# Editing a nanobody against a UspA domain protein

The starting design is a 125-residue nanobody that sits across a helix and a neighboring strand of its target, a UspA domain-containing protein from Actinomycetes. Every structure and binding effect described here is computed rather than measured.

Target sequence: MTVVVAVPDSAEGTLALQAAVAEAKLFDTDVVAVNFGRGHLDISAYEGVTVLTLSPTSDQVDGVLAVISEYNASRLVIGLKRRTPVGKALLGSISQQLLLQSPIPVLSVKVDEDEED

Starting nanobody: DVQLVESGGGLVQPGGSLRLSCAASGFTFSIDLMGWFRQAPGKEREFIGAINLGVGIIYYAVSEKGRFTISRDNSKNTLYLQMNSLRPEDTAVYYCAARRRSSNGKRPFIFMDYWGQGTLVTVSS

In silico complex, binder last:
């Protein structure tokens, strides 16, 4: 059983990866990370994670959907930026398209690091 | 029923560049993925990157750090690997591989049905 996680160059992408790995350990599933950031993703601390870096010439949404199909994935994990100037979750265009187009259930991980009293 | 022939390997100095080619022939309409792998002496075969032939999406292994670029000439059934900033640790036999399209079964992304003979790249002064 395989879980795909979309990893943009952002804090929510990193947290989505961490959440996917933690869940995979609980359910003995494989994780495939689709990295479409320009930085290098260091996964040396994570066991059983395959990382695929999407070419900058490839459409990001189509790239994630293709990996879902290639691995017959059962779940897509994405990160959502919780903090906005108005305190509501901001759904970027890539995340919105993935939620609308994913053929499989999507788990959204919210970033709560900016929560204040 | 699909043949893959790599070319373009050879001796190159550190910091240099090479472009590898993979010519596909035979029943090429039956494949849905093509990719590049390498194997250094005494090491396991390592995935470099691949292209999904249906949608044209290209992926790379995280370890290549942007030095390698995959491209395809659709009119010639040829896959390319452009390798830049070569280092001695890039010395390996480089393989082209392809996956047969399957309508009813899971297959791990890195299992390929067809393999070329390989082309040797040596990075040395």
């Amino acid at each position: 059983m395989t879980v795909v996680v979309a990893v943009p160059d952002s804090a929510e992408g990193t947290l989505a990866l961490q959440a996917a790995v933690a869940e995979a350990k609980l359910f003995d599933t494989d994780v495939v990370a689709v990295n479409f950031g320009r930085g290098h993703l260091d996964i040396s601390a994570y066991e059983g994670v395959t990382v695929l870096t999407l070419s900058p010439t490839s459409d990001q949404v189509d790239g994630v959907l293709a990996v879902i199909s290639e691995y017959n994935a059962s779940r897509l994990v994405i990160g959502l930026k919780r903090r906005t100037p108005v305190g509501k979750a901001l759904l970027g265009s890539i995340s919105q398209q993935l939620l609308l187009q994913s053929p499989i259930p999507v788990l959204s991980v919210k970033v709560d690091e900016d929560e204040e009293d | 029923d699909v043949q893959l022939v790599e070319s373009g390997g050879g001796l190159v100095q550190p910091g240099g560049s090479l472009r590898l080619s993979c010519a596909a022939s035979g029943f090429t309409f039956s494949i849905d993925l093509m990719g590049w792998f390498r194997q250094a002496p005494g090491k396991e075969r390592e995935f470099i990157g691949a292209i999904n032939l249906g949608v044209g999406i290209i992926y790379y292994a995280v370890s290549e750090k942007g030095r390698f670029t995959i491209s395809r000439d659709n009119s010639k059934n040829t896959l390319y690997l452009q390798m830049n900033s070569l280092r001695p640790e890039d010395t390996a036999v480089y393989y082209c591989a392809a996956r047969r399209r399957s309508s009813n079964g899971k297959r791990p992304f890195i299992f390929m049905d067809y393999w070329g003979q390989g082309t040797l790249v040596t990075v040395s002064s």

Numbering is sequential along each chain, with no antibody scheme. Binder I58 and Y60 form backbone hydrogen bonds with target S55 and T53. In CDR2, I57 rests against target S58, D62 and G63, Y59 meets target L52 and V67, and N52 hydrogen-bonds to target E70. From CDR3, R99 forms a salt bridge with that glutamate, while F109 lies against target L52, E70 and Y71.

Each design edits the incumbent, the best nanobody so far. Edited positions always belong to the binder.

## Design 1: K106→P

K106, in CDR3, leans on target N72. With proline there, the ranking is essentially unchanged, and the start remains the incumbent. P106 finds no lasting partner and binder F109 loses target Y71, suggesting that neither lost contact matters much here.

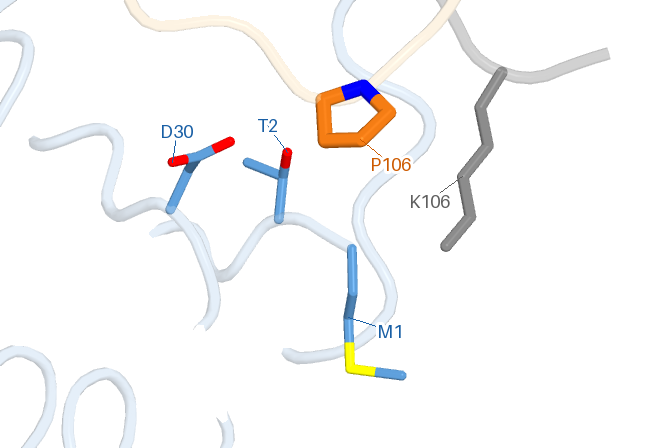
K106→P near target M1, T2 and D30, with the old side chain gray, the new one orange and target residues blue. Each close-up shows one of several predicted models, with close polar atoms joined by dashes; the text follows the consensus of the predictions, so the two can differ.

## Design 2: V55→I and N104→R

Neither V55 in CDR2 nor N104 in CDR3 has a consistent target contact. The edited design ranks higher and becomes the incumbent.

I55 grazes target D62 and A66, and R104 lies against target E70. Binder R107 gains a salt bridge to target D30, and binder F109 trades target E70 for T50. A positive side chain plausibly suits this acidic surface, although the edits cannot be credited separately.

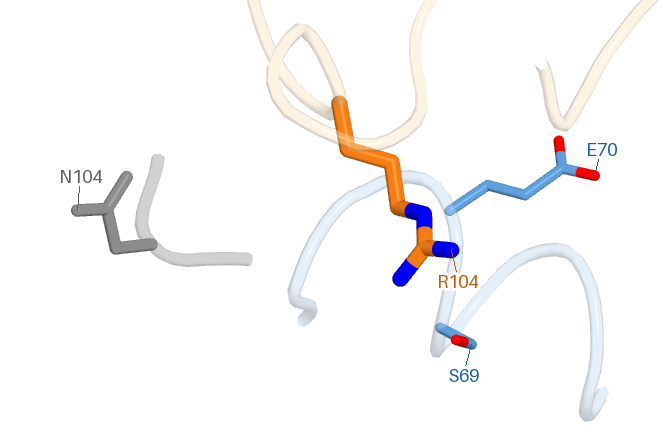
N104→R beside target S69 and E70.

## Design 3: I57→R and F109→Y

I57 covers target S58, D62 and G63, while F109 now touches target V32, T50 and Y71. Replacing both is computed to be strongly unfavorable. The variant cannot be placed reliably, so its contacts are unknown. Both edits make hydrophobic contact residues more polar, and either could be responsible.

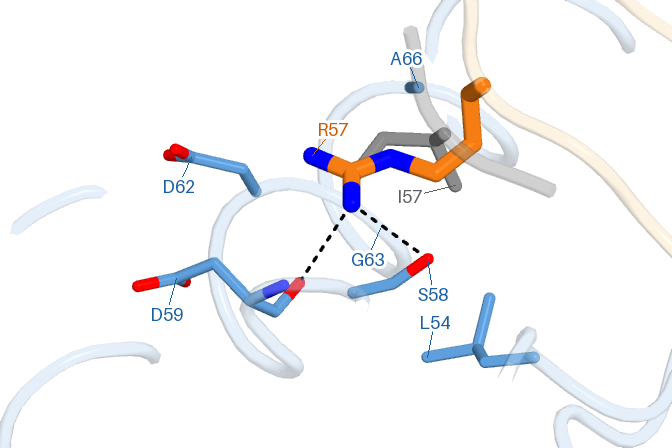
I57→R with target S58, D59, D62 and G63.

## Design 4: Y59→H and R104→H

In the incumbent, Y59 sits against target L52, L54 and V67 and hydrogen-bonds to target E70, which binder R104 also touches. The double histidine design ranks far lower, with no dependable pose. Histidine may cover the hydrophobic patch poorly and, being mostly neutral, offer the glutamate less than arginine does.

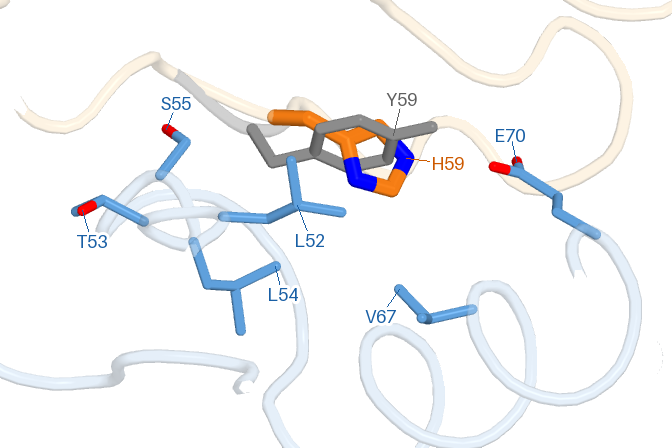
Y59→H with target L52, L54, V67 and E70.

## Design 5: I58→D and Y59→W

I58 lies against target S55 and makes backbone hydrogen bonds to it and to target S58. Y59 occupies the adjacent hydrophobic patch. These edits rank far below the incumbent and leave the binding geometry uncertain. Aspartate might disturb the backbone pairing, or tryptophan might be too bulky.

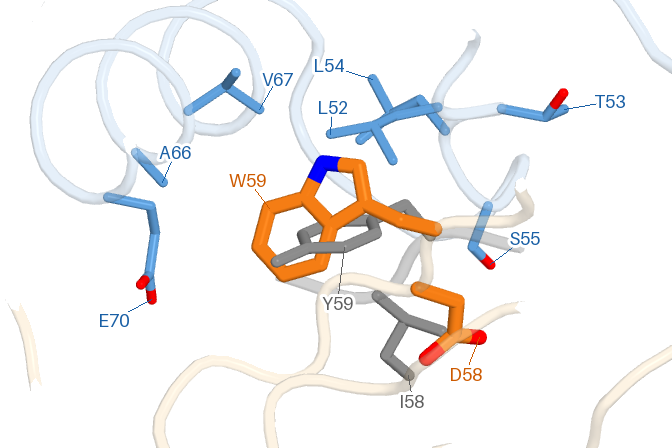
Y59→W and I58→D with target L52, L54, S55 and V67.

## Design 6: I57→K and R104→Y

I57 sits by target D62 and G63, and R104 reaches target E70 farther along the helix. The combination is computed to be highly unfavorable, and no trustworthy pose emerges. Lysine might seem suited to the nearby aspartate, but any such attraction appears insufficient in this pairing.

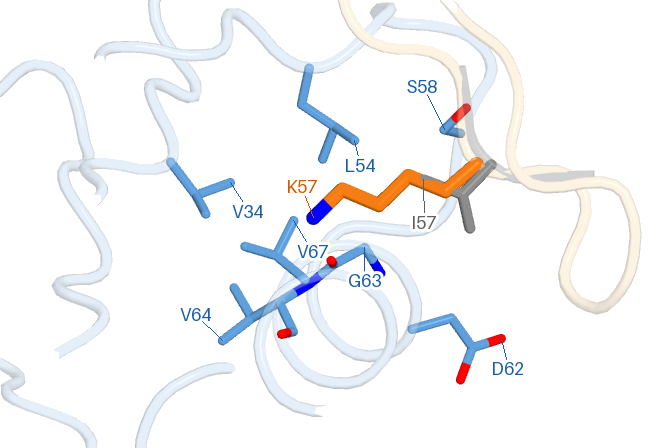
I57→K with target L54, S58, D62 and G63.

## Design 7: N52→R and I57→Y

N52 hydrogen-bonds to target E70, and I57 contacts target S58, D62 and G63. With both enlarged, the nanobody ranks much lower. Crowding against the helix is one possibility, but the placement is too uncertain to show it.

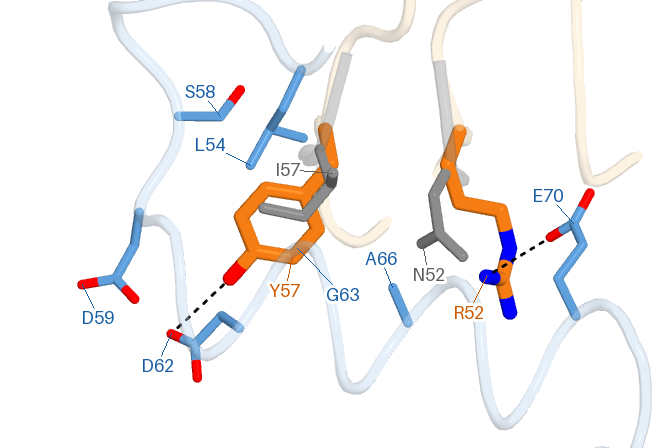
I57→Y and N52→R with target D62, G63, A66 and E70.

## Design 8: Y59→S and R99→Y

Y59 spans target L52, L54 and V67, whereas R99 only brushes target E70 in the incumbent. A large drop in rank follows these edits, and the pose is unresolved. Serine probably leaves the hydrophobic patch uncovered, though losing the arginine's charge may also matter.

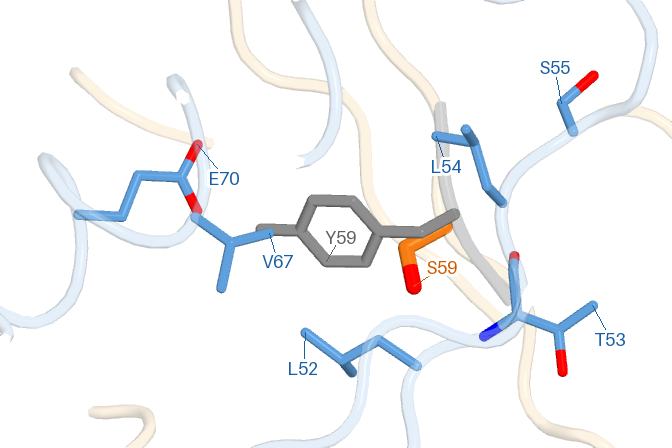
Y59→S with target L52, L54 and V67.

## Design 9: Y59→R and R104→Y

Here the tyrosine on the target's hydrophobic patch and the arginine by target E70 exchange identities. The result ranks far lower and has no reliable placement. Net charge is conserved, so location seems to matter: arginine is probably a poor partner for the target's leucines and valine.

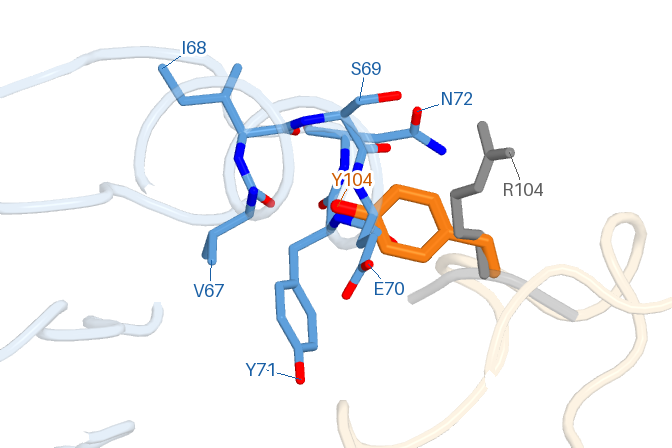
R104→Y with target S69, E70 and Y71.

## Design 10: F29→S and I57→A

F29, in CDR1, has no regular target partner, while I57 meets target S58, D62 and G63. Shrinking both is computed to be roughly neutral, so design 2 stays the incumbent.

S29 remains unengaged, and A57 lightly touches target L54, S58 and G63. Binder Y59 gains target G63, binder F109 shifts from target T50 to E70, and the salt bridge from binder R107 disappears. Position 57 apparently tolerates a small side chain.

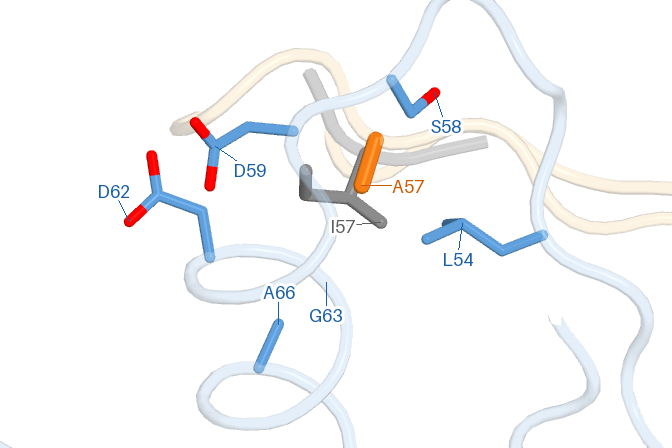
I57→A with target L54, S58 and G63.

## Design 11: R104→Y

R104, which rests on target E70, is now edited alone. The design ranks lower. Y104 contacts and hydrogen-bonds to target S69, while binder F109 loses target T50. The new bond probably does not replace a positive charge near the glutamate.

This loss is milder than in designs 6 and 9, implying that I57→K and Y59→R each add a penalty there.

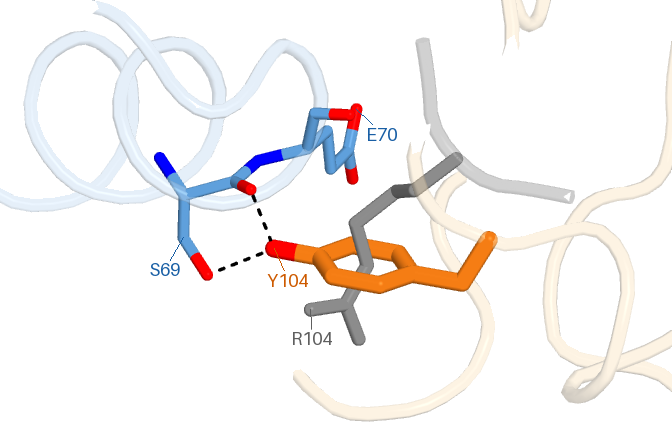
R104→Y beside target S69 and E70.

## Design 12: I57→V and F111→D

I57 lies on target S58, D62 and G63, and F111 in CDR3 makes no persistent target contact. Together the edits are computed to be favorable, and both pass into the new incumbent.

V57 keeps the same partners, and D111 stays off the target. Binder Y59 gains target G63, and binder P108 gains target E70. However, that glutamate loses its hydrogen bond from binder N52 and now lies near the like charge of binder D32. Binder R107 and F109 also lose target D30 and T50, respectively. These mixed changes do not explain the gain or assign it to either edit.

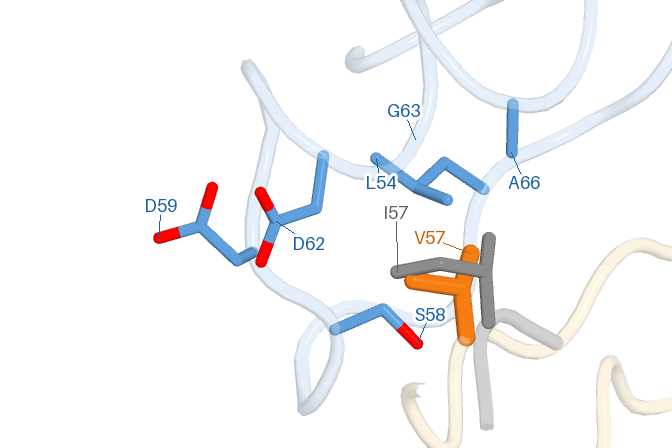
I57→V with target S58, D62 and G63.

## Design 13: N52→L

Binder N52 now only skims target A66 and E70. Leucine ranks higher, making this design the incumbent. It touches the same residues just as lightly, while binder I55 loses target D62. The contacts offer little explanation, though leucine may be easier to bury than an amide that no longer hydrogen-bonds to the target.

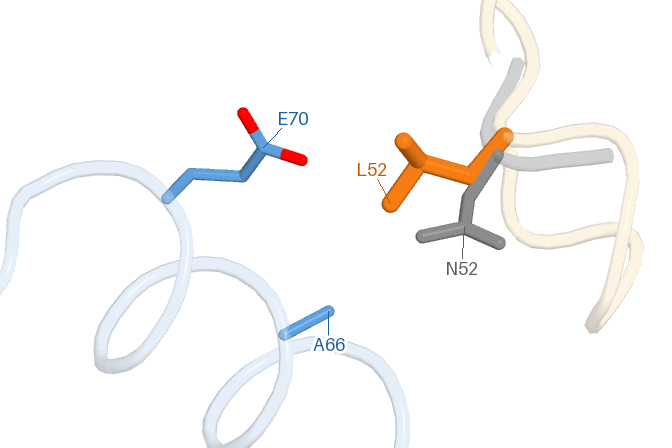
N52→L beside target A66 and E70.

## Design 14: Y59→L

Y59 now covers target L52, L54, G63 and V67 and hydrogen-bonds to the glycine's backbone. The leucine variant ranks about level with the incumbent and is not carried forward.

L59 retains target L52, L54 and V67 without the hydrogen bond. Well-fitted hydrophobic coverage therefore seems more important than the ring or hydroxyl, consistent with the poor showing of the pairs containing histidine, serine, arginine or the larger tryptophan.

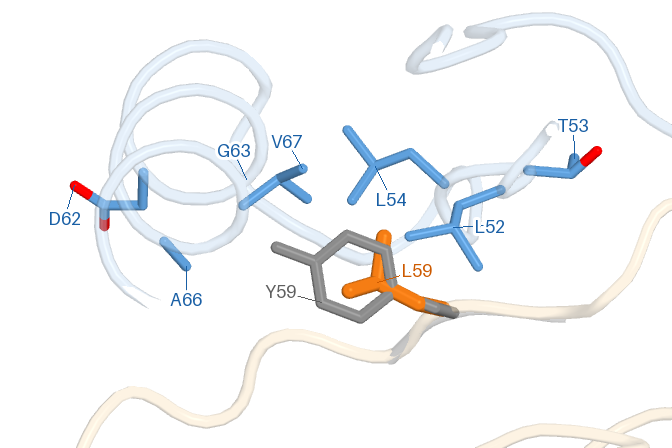
Y59→L with target L52, L54, G63 and V67.

## Design 15: V57→Y

V57 fits against target S58, D62 and G63. Tyrosine here is computed to be unfavorable, and the incumbent stands. Y57 keeps those partners, adds target D59 and hydrogen-bonds to target D62, while binder L52 settles against target E70. The added contacts do not explain the loss, but a large ring may be costly to accommodate.

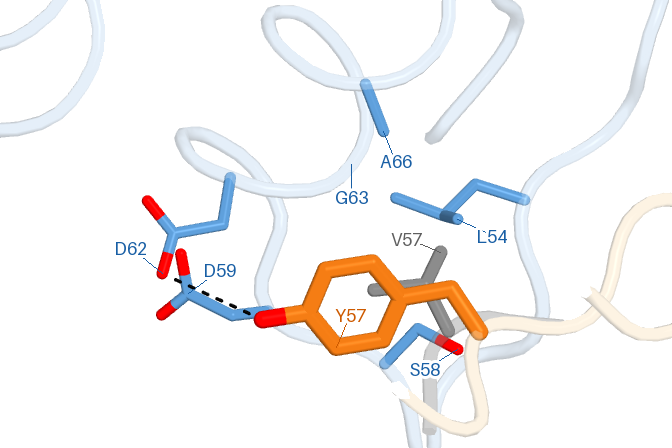
V57→Y with target S58, D59, D62 and G63.

## What the predictions favor

Design 13 is the best overall and ranks far higher than the start. It carries N52→L, V55→I, I57→V, N104→R and F111→D.

Final nanobody: DVQLVESGGGLVQPGGSLRLSCAASGFTFSIDLMGWFRQAPGKEREFIGAILLGIGVIYYAVSEKGRFTISRDNSKNTLYLQMNSLRPEDTAVYYCAARRRSSRGKRPFIDMDYWGQGTLVTVSS

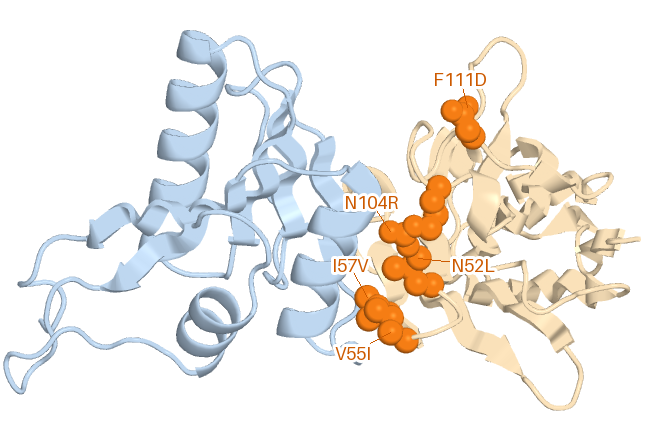
The final complex, with the target pale blue, the binder pale orange and side chains that differ from the start as orange spheres.

The confidently predicted interface retains backbone pairing from binder I58 and Y60 to target S55 and T53. Framework residues V62 and K65 touch target V51 and H40, while binder P108 and F109 meet target Y71.

Around this core, the predictions favor tyrosine or leucine at binder position 59, over target L52, L54 and V67. They favor a compact aliphatic residue at binder 57 and, in the final background, leucine at binder 52. Positive charge appears to suit target E70, which forms salt bridges with binder R99 and R104.

The predictions argue against tyrosine at binder 57 or 104, even though it adds a hydrogen bond. On the less direct evidence of paired edits, they also discourage long, positive side chains at 57 and small polar, charged or oversized ones at 59.